# Editing a nanobody against ribosomal protein bS20

The surface that this nanobody covered on bS20, a protein of the bacterial small ribosomal subunit, was mostly helical, with lysine and arginine side chains set among aliphatic and aromatic ones.

Target sequence: MPNLKSAERRMRKAEKRRRRNRHYKSTMKTFIKKVKNATTREEAEAALKKVYSILDKLVVKGIIHKNRAASYKSKLAQFVNSLPSSSTSQS

Starting nanobody: EVQLVESGGGLVQPGGSLTLSCAASGFTSDIFLAAWYRQAPGKKRELVAFIILELITYYMKSVKGRFTISRDNAKNSVYLQMNSLRAEDTAVYYCAAEDDDDNPEYWGQGTLVTVSS

Here is the predicted structure of the unmutated complex.
């Protein structure tokens, strides 16, 4: 019966990891929404930096692979760079 | 097994319209990011458009205003509405998707769009 206690411990750890992962992913999605809803490019860039930080934490914690994080960073940066820029000197 | 199947390609006259569909099957979680790429003969594959969480859309410069990416979560499908088509839009169009888990990016087999008189 020793494997039953070890299996129960692994199941509890796996559930705790799933809850933590869901929390971090929810936080990432919240900041992605802030990037979408930003009213200025400066605000969008600030929100993007937060998403980068969260993605890096997810990689360090082993929640997502670094390649997934790089893909998300690249795609979100393309979106932010396509926004109207205050550097156009018309504002 | 996860599969992406493109459809809706074909021969169309310049100025015409096509709707490409990408049906996803076998996904155990929601699609987080979906994208359309295209590859013309002798050219590198290029990103055409993507959609993240039904919230963020992006279009390459030459198709912005003519193409619209959308998704239907109930059908687990992604669409590319292509209007005002031009000969330069002729290519094989590929659907790619990333789910909400840490799985590799999935790719379809491609659908040919030919814009020619």
């Amino acid at each position: 019966m020793p494997n039953l206690k070890s299996a129960e411990r692994r199941m509890r750890k796996a559930e705790k990891r799933r809850r933590r992962n869901r929390h971090y992913k929810s936080t990432m999605k919240t900041f992605i929404k802030k990037v979408k809803n930003a009213t200025t490019r400066e605000e969008a860039e600030a929100a993007l930096k937060k998403v980068y930080s969260i993605l890096d934490k997810l990689v360090v914690k082993g929640i997502i692979h670094k390649n997934r994080a790089a893909s998300y960073k690249s795609k979100l940066a393309q979106f932010v760079n396509s926004l109207p820029s205050s550097s156009t000197s018309q504002s | 097994e996860v599969q992406l199947v493109e459809s809706g390609g074909g021969l169309v006259q310049p100025g015409g319209s096509l709707t490409l569909s990408c049906a996803a099957s076998g996904f155990t979680s929601d699609i987080f990011l979906a994208a359309w790429y295209r590859q013309a003969p002798g050219k590198k594959r290029e990103l055409v458009a993507f959609i993240i969480l039904e919230l963020i859309t992006y279009y390459m410069k030459s198709v912005k205003g003519r193409f619209t990416i959308s998704r239907d979560n109930a059908k687990n499908s992604v669409y590319l509405q292509m209007n005002s088509l031009r000969a330069e839009d002729t290519a094989v169009y590929y659907c790619a998707a990333e789910d909400d888990d840490d799985n590799p990016e999935y790719w379809g087999q491609g659908t040919l769009v030919t814009v020619s008189s």

All structures and binding outcomes here came from a prediction model, and none was measured. Residues are numbered sequentially along each chain rather than by an antibody scheme. Each design added one edit to the best design so far, called the reference, and was compared with it. The starting nanobody touched the target with all three binding loops, CDR1, CDR2 and CDR3.

## L53M

Leu53 in CDR2 rested against target Lys29. With L53M, the binder was predicted to grip the target better. Methionine reached target Ile32 and Lys33 as well as Lys29, and binder Tyr37 gained a hydrogen bond to target Lys75. The longer, flexible side chain probably fitted more closely along the helix. This design became the reference.

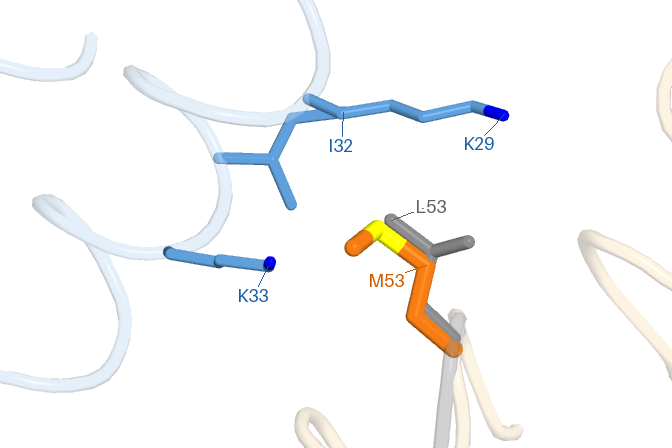
L53M beside target Lys29, Ile32 and Lys33, with the old side chain gray, the new one orange and target residues blue. These views use one predicted model apiece and draw its polar contacts as dashes; the description keeps to bonds found in a majority of the models.

## L55V

Leu55 in CDR2 touched target Lys33 and made a backbone hydrogen bond to Lys36. Per the model, binding after L55V moved neither up nor down. Valine kept the bond, which needs no particular side chain, and leaned on Lys36 instead of Lys33, apparently an even exchange. The reference stood.

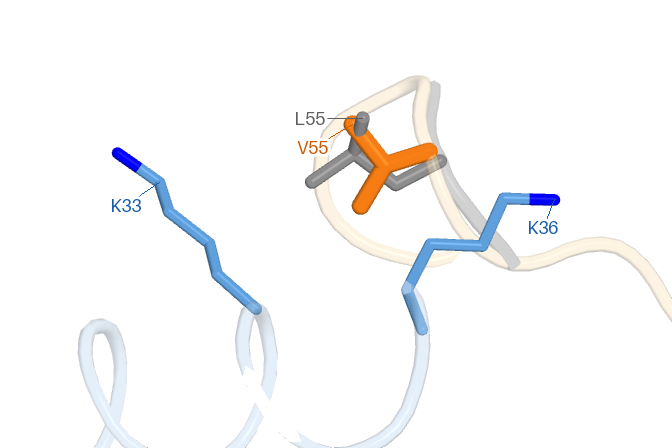
L55V with target Lys33 and Lys36.

## E98F

Glu98 in CDR3 formed a salt bridge with target Arg68, hydrogen-bonded to Ser71 and Tyr72, and lay against that tyrosine. The E98F variant was predicted to be a far worse binder than the reference. It could not be placed reliably on the target. Phenylalanine offers neither charge nor hydrogen-bonding groups, so it probably dismantled this polar network.

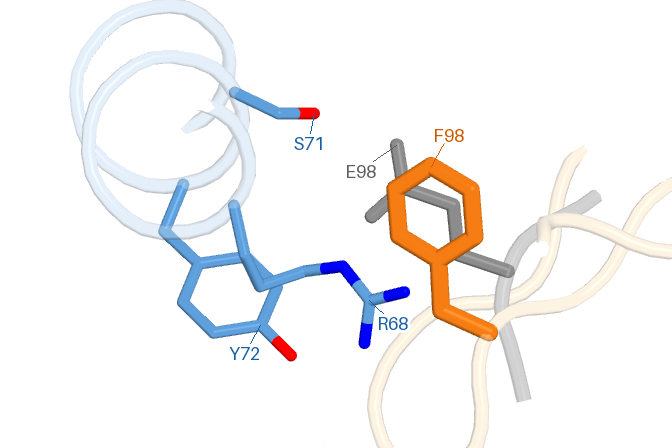
E98F with target Arg68, Ser71 and Tyr72.

## L55D

L55D put an acid in place of Leu55, which still contacted target Lys33 and Lys36. If tested, it should come out level with the reference. Aspartate formed a salt bridge with Lys36, but binder Met53 lost target Ile32, and binder Asp99 lost its bonds to target Arg68. Gain and losses may have cancelled, and leucine stayed.

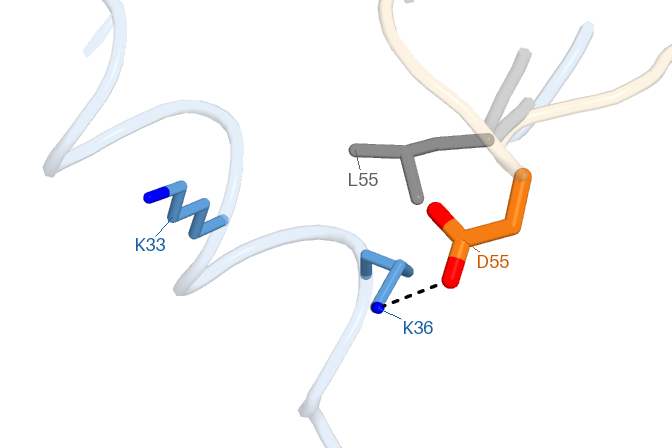
L55D with target Lys33 and Lys36.

## Y58F

Tyr58 in CDR2 lay against target Gln78 and Ser82. Per the model, Y58F probably enhanced recognition of the target. The binder shifted, and Phe58 settled among target Ile32, Val35, Lys36, Leu76 and Phe79. Removing the hydroxyl plausibly let the ring enter this largely nonpolar patch without burying a polar group.

In the new pose, binder Leu47 met target Lys75 and Gln78, while binder Phe32 left target Met28, Lys29 and Tyr72 for Arg68. L53M+Y58F became the reference.

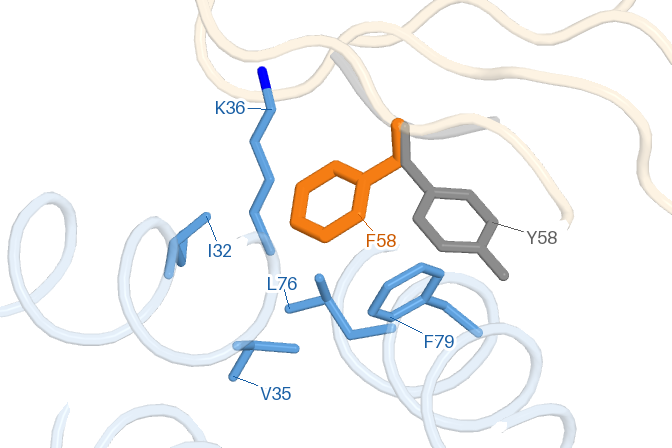
Y58F among target Ile32, Val35, Lys36, Leu76 and Phe79, with the old binder laid onto the new pose.

## D100T

Asp100 in CDR3 now formed a salt bridge with target Arg68. Once D100T was introduced, the modelled interaction weakened sharply. Thr100 made a backbone hydrogen bond to target Lys25. Binder Phe32 regained target Tyr72, but binder Tyr37 lost its bond to target Lys75. Giving up a negative charge beside so basic a surface was the likely cost.

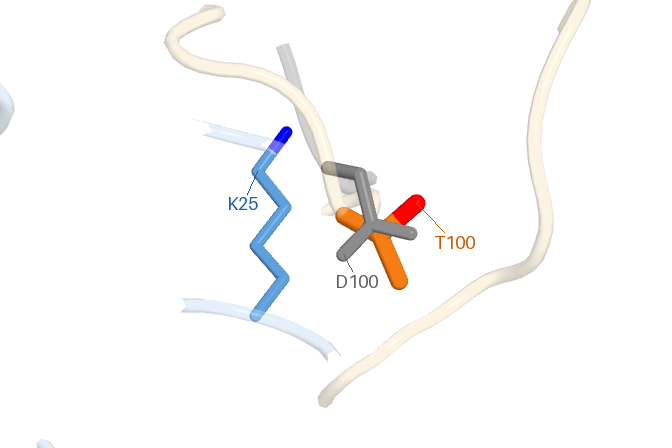
D100T near target Lys25, with the old binder laid onto the new pose.

## F32L

Phe32 in CDR1 leaned on target Arg68. With F32L, the binder was predicted to grip the target worse. Leucine only grazed target Met28, Lys29 and Tyr72, and the pose moved. Binder Leu55 and Ile56 gained contacts, but binder Leu47 lost target Lys75 and Gln78, and binder Phe50 lost target Leu76. The larger ring may have helped hold the reference orientation.

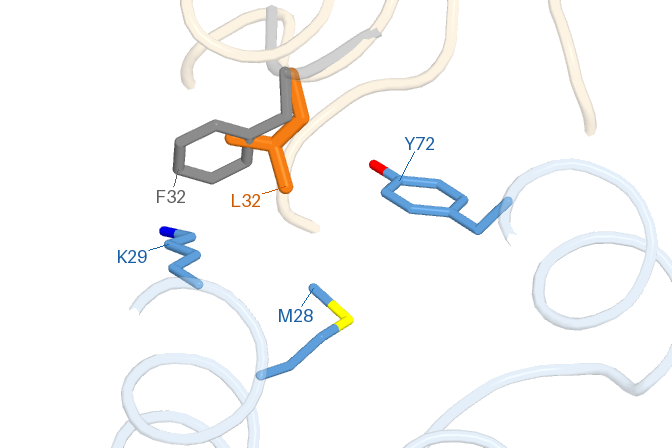
F32L near target Met28, Lys29 and Tyr72, with the old binder laid onto the new pose.

## N103T

Asn103 in CDR3 had no lasting contact with the target in the reference. Computed binding after N103T moved neither up nor down. Threonine merely brushed target Asn67, suggesting that neither small polar side chain contributed much. The edit was not kept.

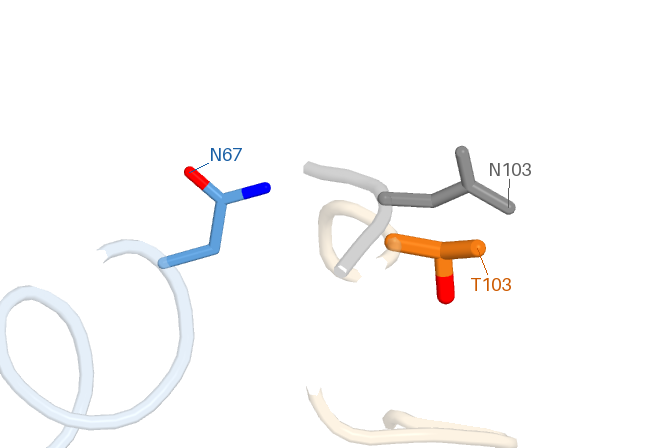
N103T with target Asn67.

## E105Y

Glu105 in CDR3 formed a salt bridge with target Lys75. The E105Y variant was modelled as a much worse binder than the reference. No dependable pose emerged, so its contacts were unknown. Neutral tyrosine cannot replace a charge pair, and its bulk may have added to the penalty.

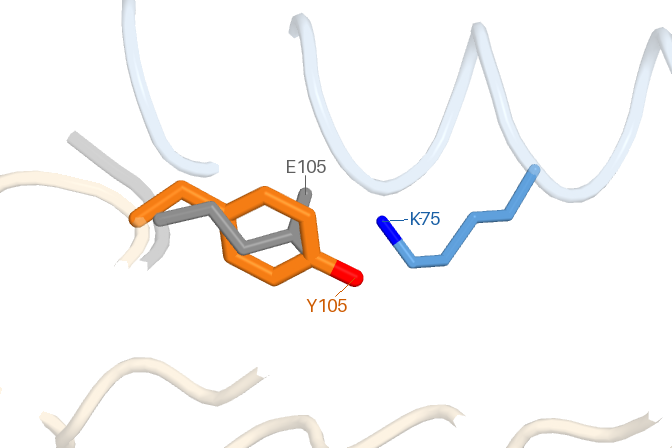
E105Y near target Lys75, with the variant laid onto the earlier design's pose.

## F50Y

Phe50 in CDR2 pressed against target Lys75 and Leu76. If F50Y is tested, it should come out behind the reference. Tyrosine stayed against Lys75 and hydrogen-bonded to its backbone, but the binder shifted, and its Tyr37 and Leu47 both lost that lysine. Binder Phe32 traded target Arg68 for Met28, Ile32 and Tyr72. Accommodating the hydroxyl apparently cost more than its bond returned.

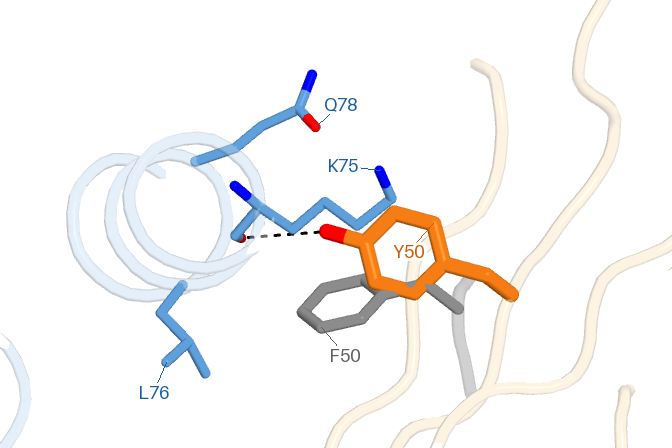
F50Y with target Lys75, Leu76 and Gln78.

## F58R

Binder Phe58 sat among target Ile32, Val35, Lys36, Leu76 and Phe79. Per the model, F58R probably impaired recognition severely. The variant had no well-defined placement. Arginine would bring positive charge into a nonpolar patch bordered by lysines, a likely mismatch where even tyrosine had fared worse than phenylalanine.

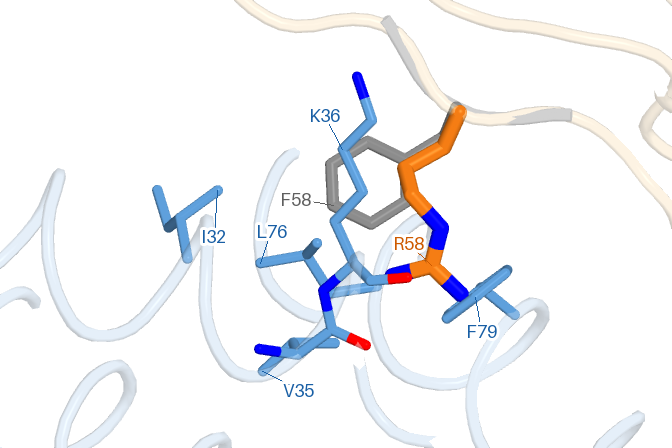
F58R among target Ile32, Val35, Lys36, Leu76 and Phe79, with the variant laid onto the earlier design's pose.

## I56Q

Ile56 in CDR2 lay along target Lys29, Ile32 and Lys33. Once I56Q was introduced, the predicted interaction persisted essentially unaltered. Glutamine still touched Ile32 and Lys33, its methylene groups perhaps supplying enough of the former packing. The reference kept isoleucine.

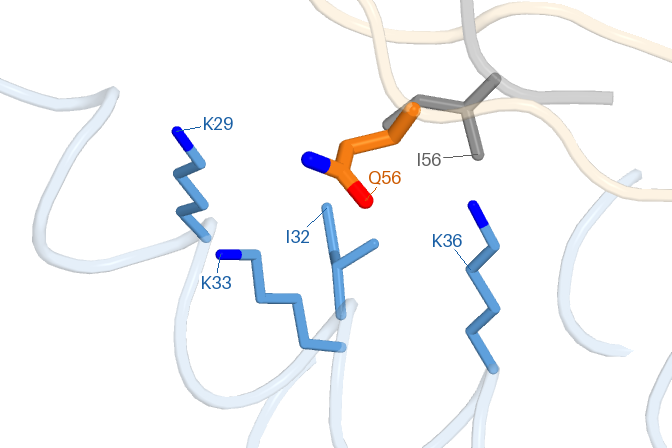
I56Q with target Lys29, Ile32, Lys33 and Lys36.

## D99G

Asp99 in CDR3 made a backbone hydrogen bond to target Arg68. With D99G, the binder was expected to grip the target far worse, and its pose was uncertain. Glycine can make the same backbone bond, so that contact alone did not explain the result. A floppier loop or the lost negative charge might have been responsible.

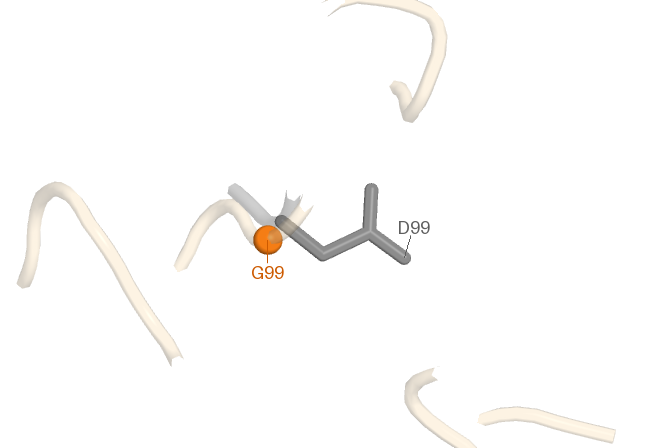
D99G, with no target residue close enough to be drawn.

## A35Q

Ala35 in CDR1 made only glancing contact with target Lys75. Per the model, binding after A35Q moved steeply downward. Glutamine pressed on Lys75, but the pose changed and binder Tyr37 and Leu47 lost that residue. Binder Phe32 swapped target Arg68 for Met28 and Tyr72, and binder Leu55 met target Lys33. There was probably too little room for the larger side chain.

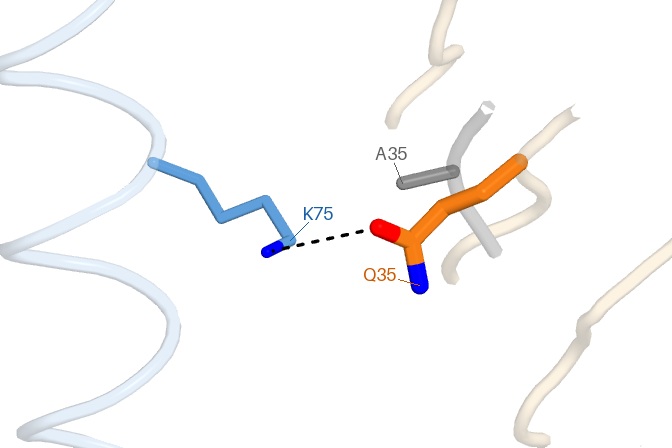
A35Q with target Lys75.

## L55D

In the L53M+Y58F reference, binder Leu55 no longer touched the target consistently. Here the L55D variant was predicted to be a better binder than the reference. Aspartate formed a salt bridge with target Lys29.

The same edit had earlier paired with target Lys36 at the expense of other contacts. The shift that accompanied Y58F seemingly offered it a new partner without that sacrifice. L53M+L55D+Y58F became the reference.

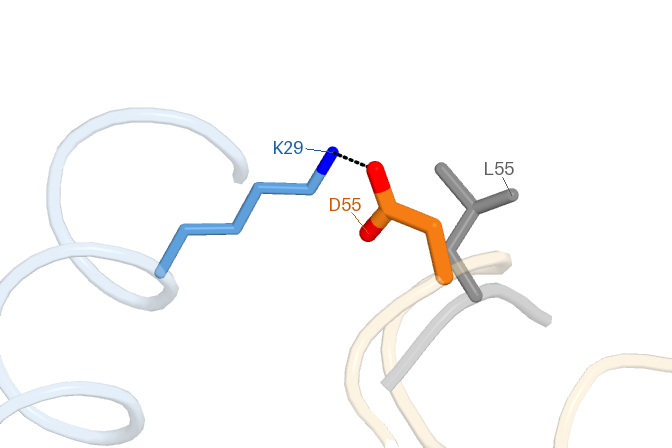
L55D with target Lys29.

## F50L

Binder Phe50 now contacted target Lys75, Leu76 and Phe79. If tested, F50L should come out far behind the reference. Leucine kept Lys75 and Phe79 but missed Leu76. Binder Ile52 and Met53 also lost target Tyr72, although binder Glu98 gained a hydrogen bond to it amid other rearrangements. Nonpolar character alone seemed insufficient without the ring's size and flat shape.

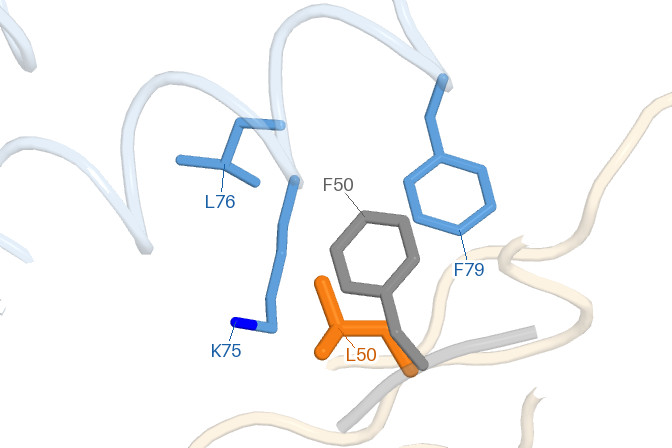
F50L with target Lys75, Leu76 and Phe79.

## L33N

Leu33 in CDR1 rested against target Ser71, Tyr72 and Lys75. Per the model, L33N probably enhanced recognition of the target. Asparagine stayed against Tyr72 and added a hydrogen bond to it, while binder Phe32 lost target Arg68. A small amide plausibly suited this partly polar spot better than leucine. The edit joined the reference.

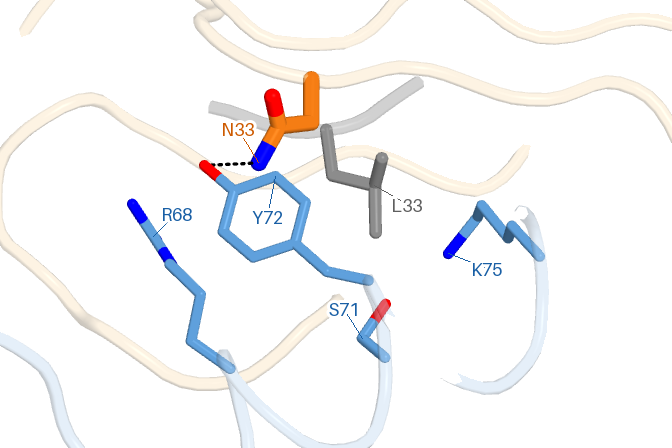
L33N with target Arg68, Ser71, Tyr72 and Lys75.

## F50Y

Binder Phe50 still lay against target Lys75, Leu76 and Phe79. Once F50Y was introduced into this reference, the computed interaction weakened greatly. Tyrosine hydrogen-bonded to the backbone of Lys75 and Leu76 but no longer touched Phe79. Binder Tyr37 gained a bond to target Lys75, whereas binder Ile52 lost target Leu76 and binder Met53 lost target Tyr72. Again, added hydrogen bonds apparently failed to repay disturbed packing.

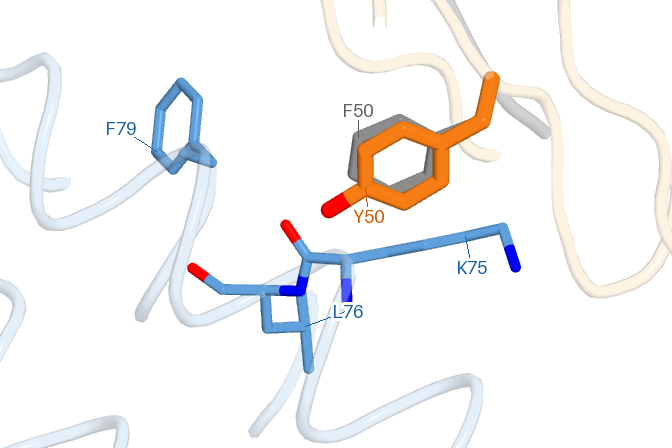
F50Y with target Lys75, Leu76 and Phe79.

## The resulting design

The best design overall was L33N+L53M+L55D+Y58F. It was predicted to bind far better than the starting nanobody, and its interface was modelled with confidence.

Final sequence: EVQLVESGGGLVQPGGSLTLSCAASGFTSDIFNAAWYRQAPGKKRELVAFIIMEDITFYMKSVKGRFTISRDNAKNSVYLQMNSLRAEDTAVYYCAAEDDDDNPEYWGQGTLVTVSS

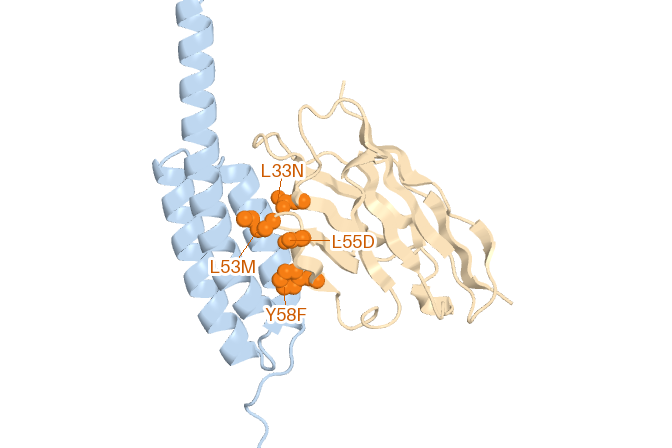
The whole final complex, with the target pale blue, the binder pale orange and side chains that differ from the start as orange spheres.

## What bS20 wants from a binder

The predictions favored a nonpolar center, with binder Phe50 and Phe58 together covering target Ile32, Leu76 and Phe79. Phenylalanine was the best residue tried at both positions. Nearby, the binder did best with flexible methionine at 53, hydrogen-bonding asparagine at 33, an aromatic ring at 32 and small alanine at 35.

Around that center, the predictions favored acids facing the target's positive charges. In the final complex, binder Glu98, Asp99 and the unedited Asp102 paired with target Arg68. Binder Asp55, Asp100 and Glu105 paired with target Lys29, Lys25 and Lys75, respectively, although Asp55 helped only once Phe58 was present. Binder positions 56 and 103 each tolerated the one alternative tried.

The changes to avoid in the binder, according to the model, were replacing the acids at 98, 99, 100 or 105 with neutral residues, crowding position 35, trading the ring at 32 or 50 for leucine, and bringing polar groups to 50 or 58.